Client: The target is the DUF503 domain-containing protein from Natranaerovirga, possibly one domain of it: MFVHYCNFSILIYDSFSLKDKRSVVKSIINKSKQKFNISISELNSLDIQNKADIGIACVGNTSIICEQTIQSFTTFVENNYNIDILRQDCQFAVLKS

The starting antibody Fv, numbered sequentially along each chain, is: VH: EVQLQQSGAELVRPGASVKLSCTASGFTFTNYYMHWVKQRPEQGLEWIGRILPAAGETEYDPSFQGKATITADTSSNTAYLELSSLTSEDTAVYYCTRFDILTTYAMDYWGQGTSVTVSS VL: DIQMTQSPASLSASVGETVTITCRASGNVGRWLAWYQQKQGKSPQLLVYNSKKLLDGVPSRFSGSGSGTQYSLKINSLQPEDFGSYYCQHLGVSFPYTFGGGTKLEVK

Here is the predicted structure of the unmutated complex.
């Protein structure tokens, strides 16, 4: 069993209030849950108007399934939102049976 | 200091097999993928495949299926590339690389290369 | 399989010139593209990851750009140490992780 988990630090353009930021982040989270088999949440930077930390996790029976899910999530967010991914910090775990 | 130390040059006959080694130091071997890359002078770089040493999971370029076998030994921090049924087309330099799936998602460190010469 | 078409195959330039090397993917690889430099007789070295991010220690005269299927590496004001071979590689959602054919950058 493979688990991949990432912390994405993002910069959100055209965000002028915490309400603007939260709207973008909620959309990312809700649409990503619909498109991908992931756990996803906003983490740090809750009080910052134009930055968000988004955590995701995925499970699979191979590492490539998790890698592909994370790649597809990243592509989706970059193509559909006016944002920049400033940092991606990922880890993985292998749980042997 | 990250280091990938590859085994020495090989001179082999057609039809034989060869097993190349790549010993890693300066990082946690099981946290990374190890990839292998072939380079003929006129043909540039060719991706052969990869292994996740923590689980033994492998992926190959279809053109190397049956030609190349990638293995790893986590007790010695060593990745291996075995090439079978050697022909003159297998004459090349073979690189092992560290692949960082955590941050860069790229081949961030390369071994010095191992020259394999197949001659009759 | 995704094929990477890199151009030009060779390029002659003088110190101080600006050059651009291009790669075209046969399918969408998103941000998942890397650029490598290989000097004569040496192993390749990573320059650019995620299509446009410079590895720490790479001079700012290098810049990567592009997305989807078209990508470029630009070298502003060439220095003597920049001559050698350059390769792009896709690292997208499907194997194999193919390289471009390479660009040999030579002094004019």
């Amino acid at each position: 069993m493979f688990v991949h988990y990432c912390n994405f630090s993002i910069l959100i353009y055209d965000s002028f209030s915490l309400k603007d930021k939260r709207s973008v982040v909620k959309s990312i989270i809700n649409k990503s849950k619909q498109k991908f088999n992931i756990s996803i949440s906003e983490l740090n930077s809750l009080d910052i108007q134009n930055k968000a930390d988004i955590g995701i996790a995925c499970v699979g029976n191979t590492s490539i399934i998790c890698e592909q899910t994370i790649q597809s999530f990243t592509t989706f967010v970059e193509n559909n939102y006016n944002i920049d991914i400033l940092r991606q910090d990922c880890q993985f775990a292998v749980l042997k049976s | 200091e990250v280091q990938l130390q590859q085994s020495g040059a090989e001179l082999v006959r057609p039809g034989a097999s060869v097993k190349l080694s790549c010993t890693a130091s300066g990082f946690t071997f099981t946290n990374y993928y190890m990839h292998w890359v072939k380079q003929r002078p006129e043909q540039g770089l060719e991706w052969i495949g990869r292994i996740l040493p923590a689980a033994g999971e492998t992926e190959y370029d279809p053109s190397f299926q049956g030609k190349a076998t990638i293995t790893a030994d986590t007790s010695s921090n060593t990745a291996y590339l075995e090439l079978s049924s050697l022909t003159s087309e297998d004459t090349a330099v073979y690189y092992c690389t560290r692949f960082d799936i955590l941050t860069t998602y790229a081949m961030d460190y390369w071994g010095q290369g191992t020259s394999v010469t197949v001659s009759s | 399989d995704i094929q990477m078409t890199q151009s030009p195959a060779s390029l002659s330039a003088s110190v101080g010139e600006t050059v651009t090397i291009t790669c075209r993917a046969s399918g969408n690889v998103g941000r998942w593209l890397a650029w490598y430099q290989q000097k004569q007789g040496k192993s390749p070295q990573l320059l650019v990851y995620n299509s446009k991010k410079l590895l720490d220690g790479v001079p700012s005269r290098f810049s990567g750009s592009g997305s989807g299927t078209q990508y470029s590496l630009k070298i502003n004001s060439l220095q003597p140490e920049d001559f050698g071979s350059y390769y792009c590689q896709h690292l997208g959602v499907s194997f194999p992780y193919t390289f471009g054919g390479g660009t040999k950058l030579e002094v004019k």

Consultant: All structures and binding outcomes here are computed by a model, not measured.

Client: Take glycine in place of heavy Arg50, with leucine in place of light Arg31. Does this mutant exceed, retain or fall short of the starting design's binding?

Consultant: It is predicted to fall short. Heavy Arg50, in CDR-H2, forms a salt bridge with target Glu67, which glycine cannot reach. Light Arg31, in CDR-L1, pairs with target Glu78 and lies against Thr74 and Ile85; leucine keeps only an uncharged contact with Glu78. Losing these charge pairs probably hurts, though neither mutation can be blamed separately. The starting design remains the running best.

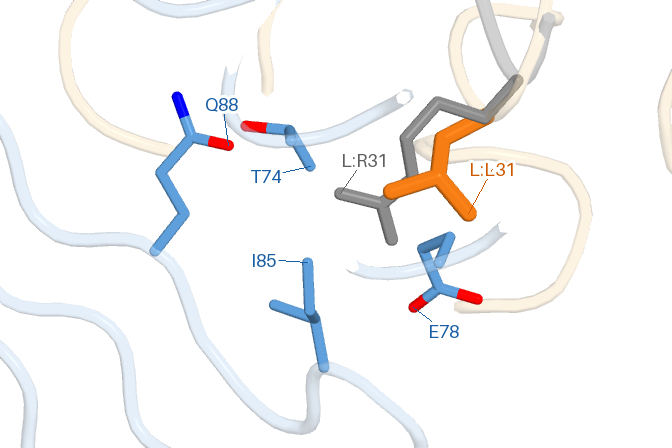
Leucine (orange) in place of light Arg31 (gray), with target Thr74, Glu78, Ile85 and Gln88 (blue). Only one of the repeated predictions is pictured each time, with dashes for its possible hydrogen bonds; the text counts only contacts that most of the models share.

Client: I need a binder at least as good as the running best. Does phenylalanine in place of heavy Leu52 clear that bar?

Consultant: Yes, it is predicted to match it, so leucine stays. This CDR-H2 leucine rests against target Phe2 and Phe92. The ring keeps both and adds Ser63, suggesting room for a larger hydrophobic group. Elsewhere, hydrogen bonds to target Glu67 and Gln71 disappear while one to Thr75 forms.

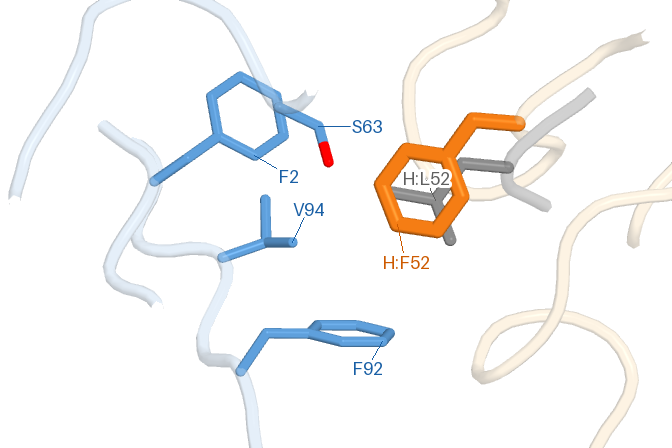
Phenylalanine in place of heavy Leu52, with target Phe2, Ser63, Phe92 and Val94.

Client: Does aspartate in place of heavy Glu59 cost us any binding?

Consultant: No, predicted binding holds, and the running best stands. The CDR-H2 glutamate only grazes target Ile64, and the shorter aspartate makes no lasting contact. An acid offers little to a hydrophobic side chain, so there is probably little to lose.

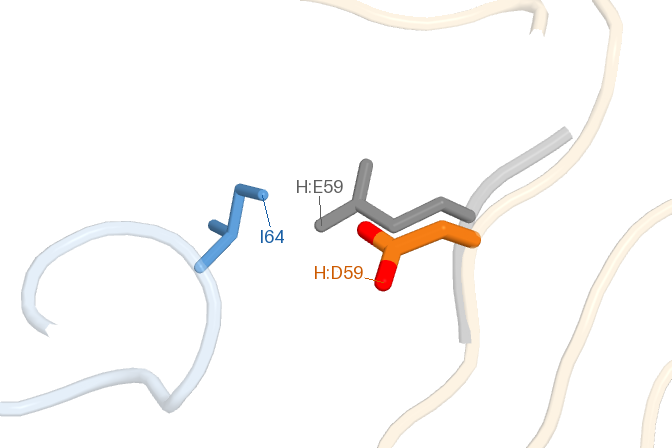
Aspartate in place of heavy Glu59, with target Ile64.

Client: With glutamine in place of light Trp32 and tyrosine in place of light Lys53, is binding tighter or looser?

Consultant: Looser, by prediction, so neither is kept. The CDR-L1 tryptophan covers target Gln71 and Thr74, whereas glutamine just brushes Gln71. In CDR-L2, lysine skims target Ile85 and Leu86, and tyrosine hydrogen-bonds to the Ile85 backbone. Hydrogen bonds to target Glu67 and Gln71 also vanish elsewhere. The missing tryptophan ring is a plausible cause, but this pair cannot establish it.

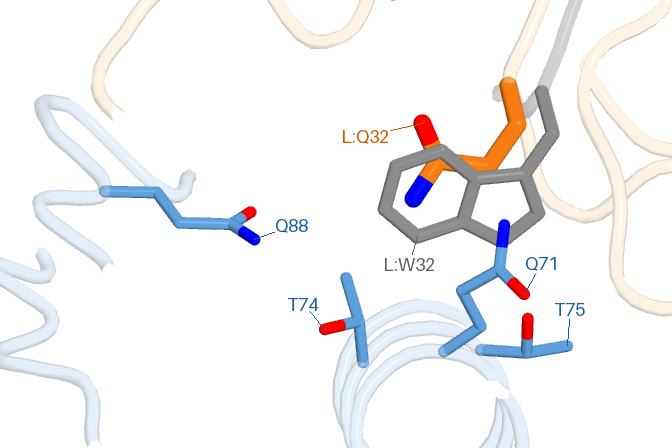
Glutamine in place of light Trp32, with target Gln71, Thr74, Thr75 and Gln88.

Client: If a mutant with serine in place of heavy Ala55 were built, would it beat the running best?

Consultant: Probably not; they are predicted to be even, and alanine stays. Both small side chains sit against target Phe2 from CDR-H2, and the added hydroxyl finds no hydrogen-bond partner on the target.

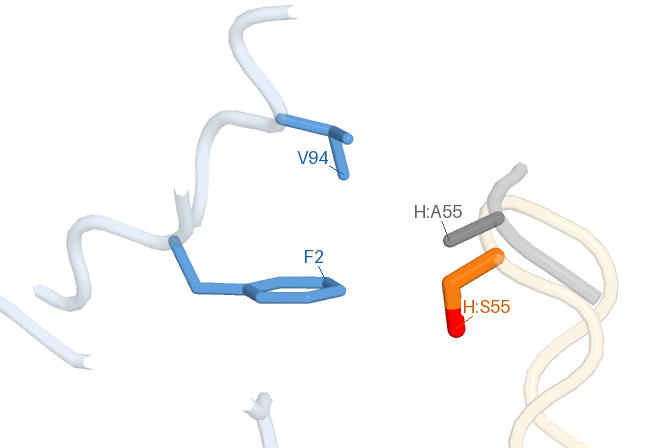
Serine in place of heavy Ala55, with target Phe2 and Val94.

Client: Does proline in place of heavy Ile101 exceed, retain or fall short of the running best's binding?

Consultant: It retains it in the model, and is not adopted. Proline's nonpolar ring meets target Phe92 just as the isoleucine does, so CDR-H3 seems to tolerate a more rigid residue here. Light Val93 loses a backbone hydrogen bond to target Gln71 without evident cost.

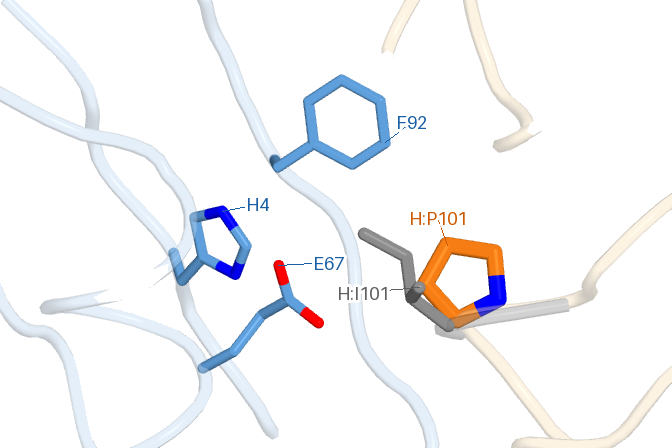
Proline in place of heavy Ile101, with target His4, Glu67 and Phe92.

Client: I need at least the running best's binding. Does glutamine in place of light Trp32, on its own, deliver that?

Consultant: No, it is predicted to fall short, so tryptophan stays. Glutamine still lies against target Gln71 but gives up Thr74. This mutation alone is enough to do harm, probably because a slim, flexible side chain covers the target's helix less well than a broad ring.

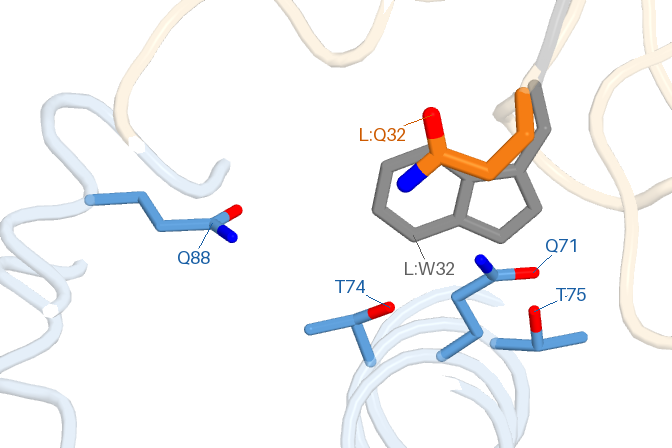
Glutamine in place of light Trp32, with target Gln71, Thr74, Thr75 and Gln88.

Client: Does arginine in place of light Lys53 cost us anything?

Consultant: No, it gains predicted binding and becomes the running best. Where lysine hardly reaches the target's strand, arginine forms a salt bridge with Asp84, hydrogen-bonds to the Ile85 backbone and rests against Leu86. The charge is unchanged, so the gain likely comes from arginine's reach and its guanidinium group, which can serve several acceptors at once.

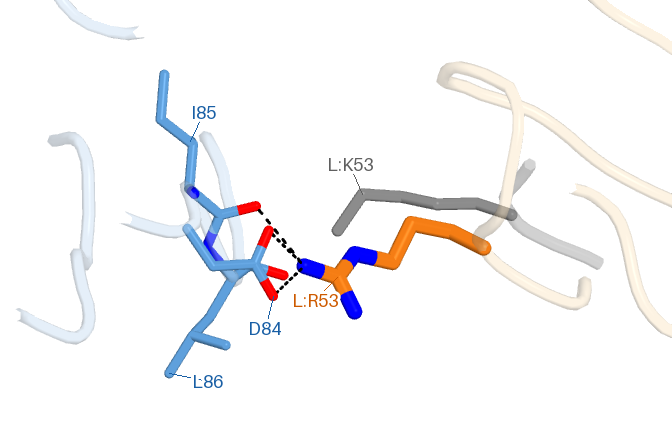
Arginine in place of light Lys53, with target Asp84, Ile85 and Leu86.

Client: Does histidine in place of light Tyr97 make binding tighter or looser?

Consultant: Neither; it is expected to bind about as well, and tyrosine stays. This CDR-L3 residue has only a glancing contact with target Glu67, which histidine loses. The position appears peripheral.

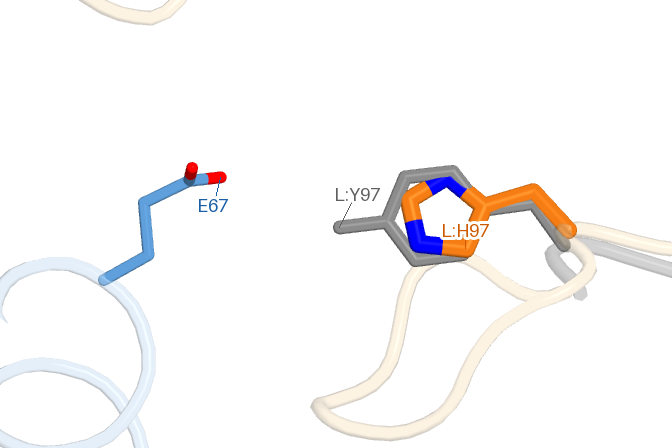
Histidine in place of light Tyr97, with target Glu67.

Client: Would a mutant with isoleucine in place of light Trp32 beat the running best?

Consultant: Probably not; it is predicted to fall far short, and is dropped. In the running best, tryptophan spans target Gln71, Thr74 and Gln88 and hydrogen-bonds to Thr74. Isoleucine holds none of these, and neighboring light Arg31 loses its grip on target Ile85. Hydrophobicity alone is apparently not enough: a short, branched side chain lacks both the ring's reach and its polar group.

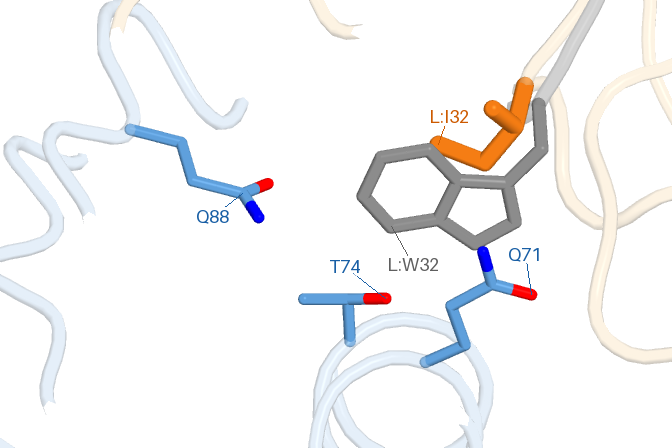
Isoleucine in place of light Trp32, with target Gln71, Thr74 and Gln88.

Client: Does leucine in place of light Gly92 exceed, retain or fall short of the running best's binding?

Consultant: It exceeds it in the prediction, and is carried forward. Its own contacts do not explain why, since both residues only skim target Gln71. Light Val93 gains contact with target Glu67, and heavy Glu59 with Ile64. Replacing a flexible glycine may steady CDR-L3, but that is conjecture.

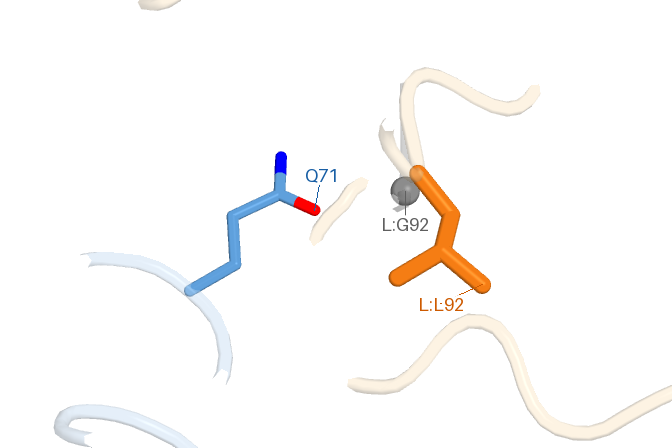
Leucine in place of light Gly92, with target Gln71.

Client: The bar is still the running best. Does isoleucine in place of heavy Leu52, with tyrosine in place of light Trp32, clear it?

Consultant: Yes, and it is predicted to surpass it, so both join the running best. Tyrosine lies against target Gln71 and hydrogen-bonds to Thr74, though the Gln88 contact goes. Isoleucine keeps target Phe2 and releases Phe92, which heavy Tyr33 picks up. Tyrosine's flat ring and polar tip plausibly suit this polar stretch of helix, but neither mutation can claim the gain alone.

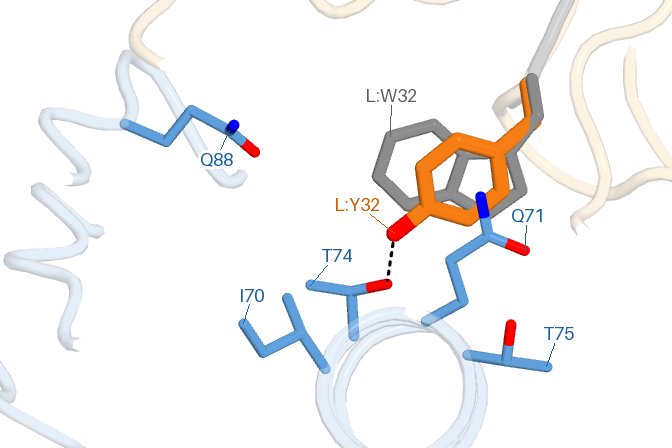
Tyrosine in place of light Trp32, with target Ile70, Gln71, Thr74, Thr75 and Gln88.

Client: Does valine in place of heavy Leu102 cost us binding?

Consultant: No, computed binding holds, and leucine stays. This CDR-H3 residue makes a backbone-to-backbone hydrogen bond with target Cys90, in a strand. Valine preserves it, trading the packing against Cys90 for a backbone hydrogen bond to Gln88. The main chain seems to matter more than the choice between these side chains.

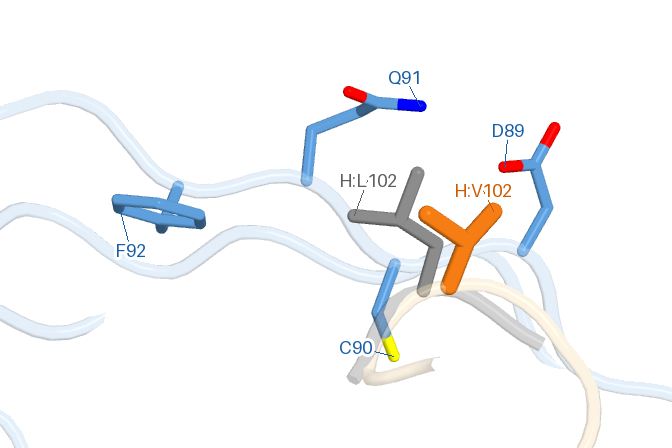
Valine in place of heavy Leu102, with target Asp89, Cys90, Gln91 and Phe92.

Client: Is binding tighter or looser with serine in place of heavy Ile101?

Consultant: Neither, according to the model, so the running best stands. Isoleucine touches target Glu67 and Phe92, while serine only brushes Gln88, Cys90 and Phe92. Heavy Tyr33 takes up Glu67 and heavy Ile52 takes up Phe92, which may compensate. With proline also tolerated, this position looks permissive.

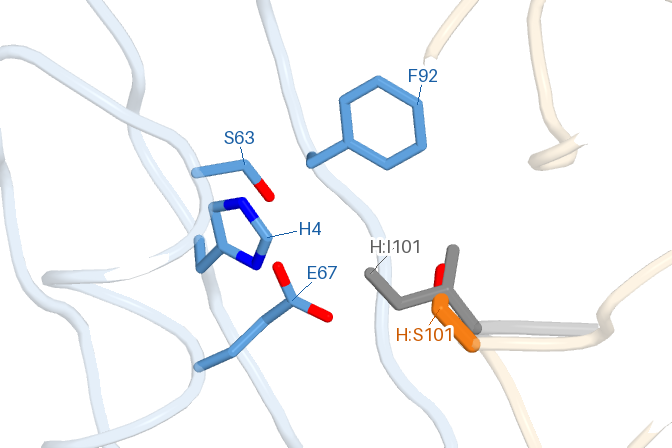
Serine in place of heavy Ile101, with target His4, Ser63, Glu67 and Phe92.

Client: Would aspartate in place of heavy Glu59, built into the present running best, beat it?

Consultant: Probably not; they come out even in the prediction, and glutamate stays. Both acids now rest against target Ile64, and heavy Tyr33 adds a hydrogen bond to target His4 without clear benefit. Side-chain length again seems unimportant here.

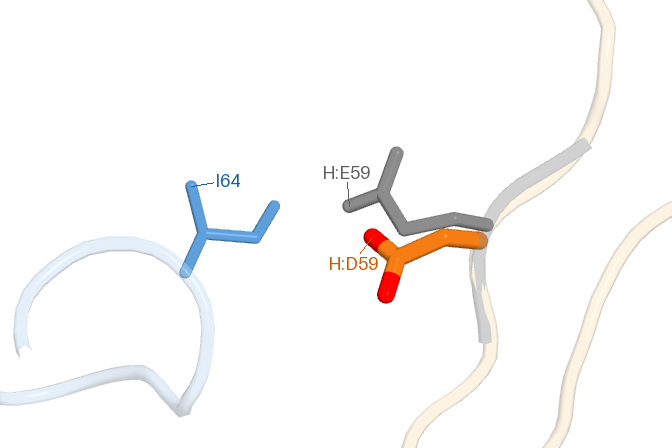
Aspartate in place of heavy Glu59, with target Ile64.

Client: Take phenylalanine in place of heavy Tyr105, with isoleucine in place of light Val93. Does that exceed, retain or fall short of the running best's binding?

Consultant: It is predicted to fall short, and neither is kept. The CDR-H3 tyrosine lies against target Glu67 and hydrogen-bonds to it; phenylalanine, lacking the hydroxyl, only grazes Glu67 and Gln71. Isoleucine reproduces valine's contacts with target Ile64, Glu67, Gln68 and Gln71, including the backbone hydrogen bonds. The lost hydroxyl is thus the likelier cause, though it is not isolated.

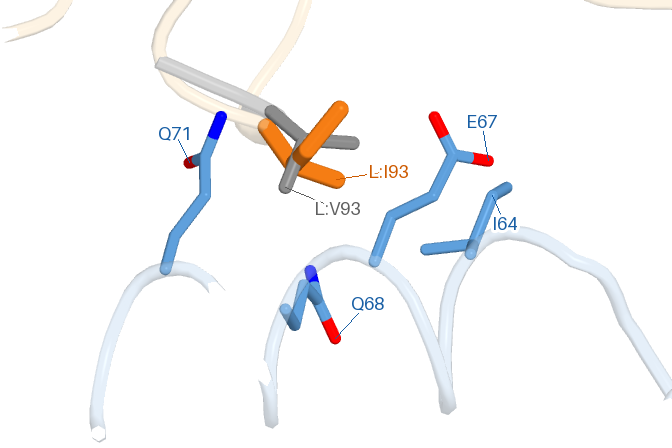
Isoleucine in place of light Val93, with target Ile64, Glu67, Gln68 and Gln71.

Client: Which design is best overall?

Consultant: The one carrying heavy Ile52 and light Tyr32, Arg53 and Leu92. It is predicted to bind far better than the start, with a confidently modelled interface: VH: EVQLQQSGAELVRPGASVKLSCTASGFTFTNYYMHWVKQRPEQGLEWIGRIIPAAGETEYDPSFQGKATITADTSSNTAYLELSSLTSEDTAVYYCTRFDILTTYAMDYWGQGTSVTVSS VL: DIQMTQSPASLSASVGETVTITCRASGNVGRYLAWYQQKQGKSPQLLVYNSKRLLDGVPSRFSGSGSGTQYSLKINSLQPEDFGSYYCQHLLVSFPYTFGGGTKLEVK

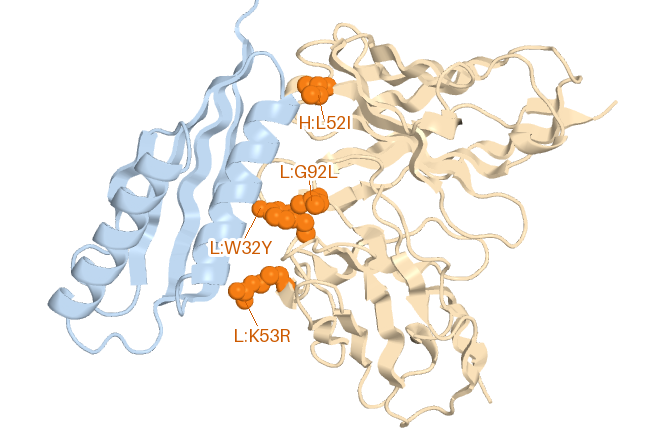
The whole final complex, with the target pale blue, the binder pale orange and side chains that differ from the start as orange spheres.

Client: What does this target want from a binder?

Consultant: The predictions favor positive side chains facing its acids: heavy Arg50 at Glu67, light Arg31 at Glu78, and light Lys52 and Arg53 at Asp84, with arginine preferred to lysine at light 53. Along the target's helix, they favor aromatic rings that can hydrogen-bond: tyrosine or tryptophan at light 32 for Gln71 and Thr74, heavy Tyr33 for Ser63, and heavy Tyr105 for Glu67.

Hydrophobic residues suit the target's nonpolar spots, with heavy 52 against Phe2 and light Phe95 against Ile64. Backbone hydrogen bonds tie heavy 102 to target Cys90, and light 91 and 93 to the region of Gln68 and Gln71. Leucine is favored over glycine at light 92. Heavy 55, 59 and 101 and light 97 tolerate the substitutions tried.

The predictions argue against glutamine and especially isoleucine at light 32. Less certainly, since the evidence comes from paired mutations, they also argue against removing the arginines at heavy 50 and light 31, or the hydroxyl of heavy Tyr105.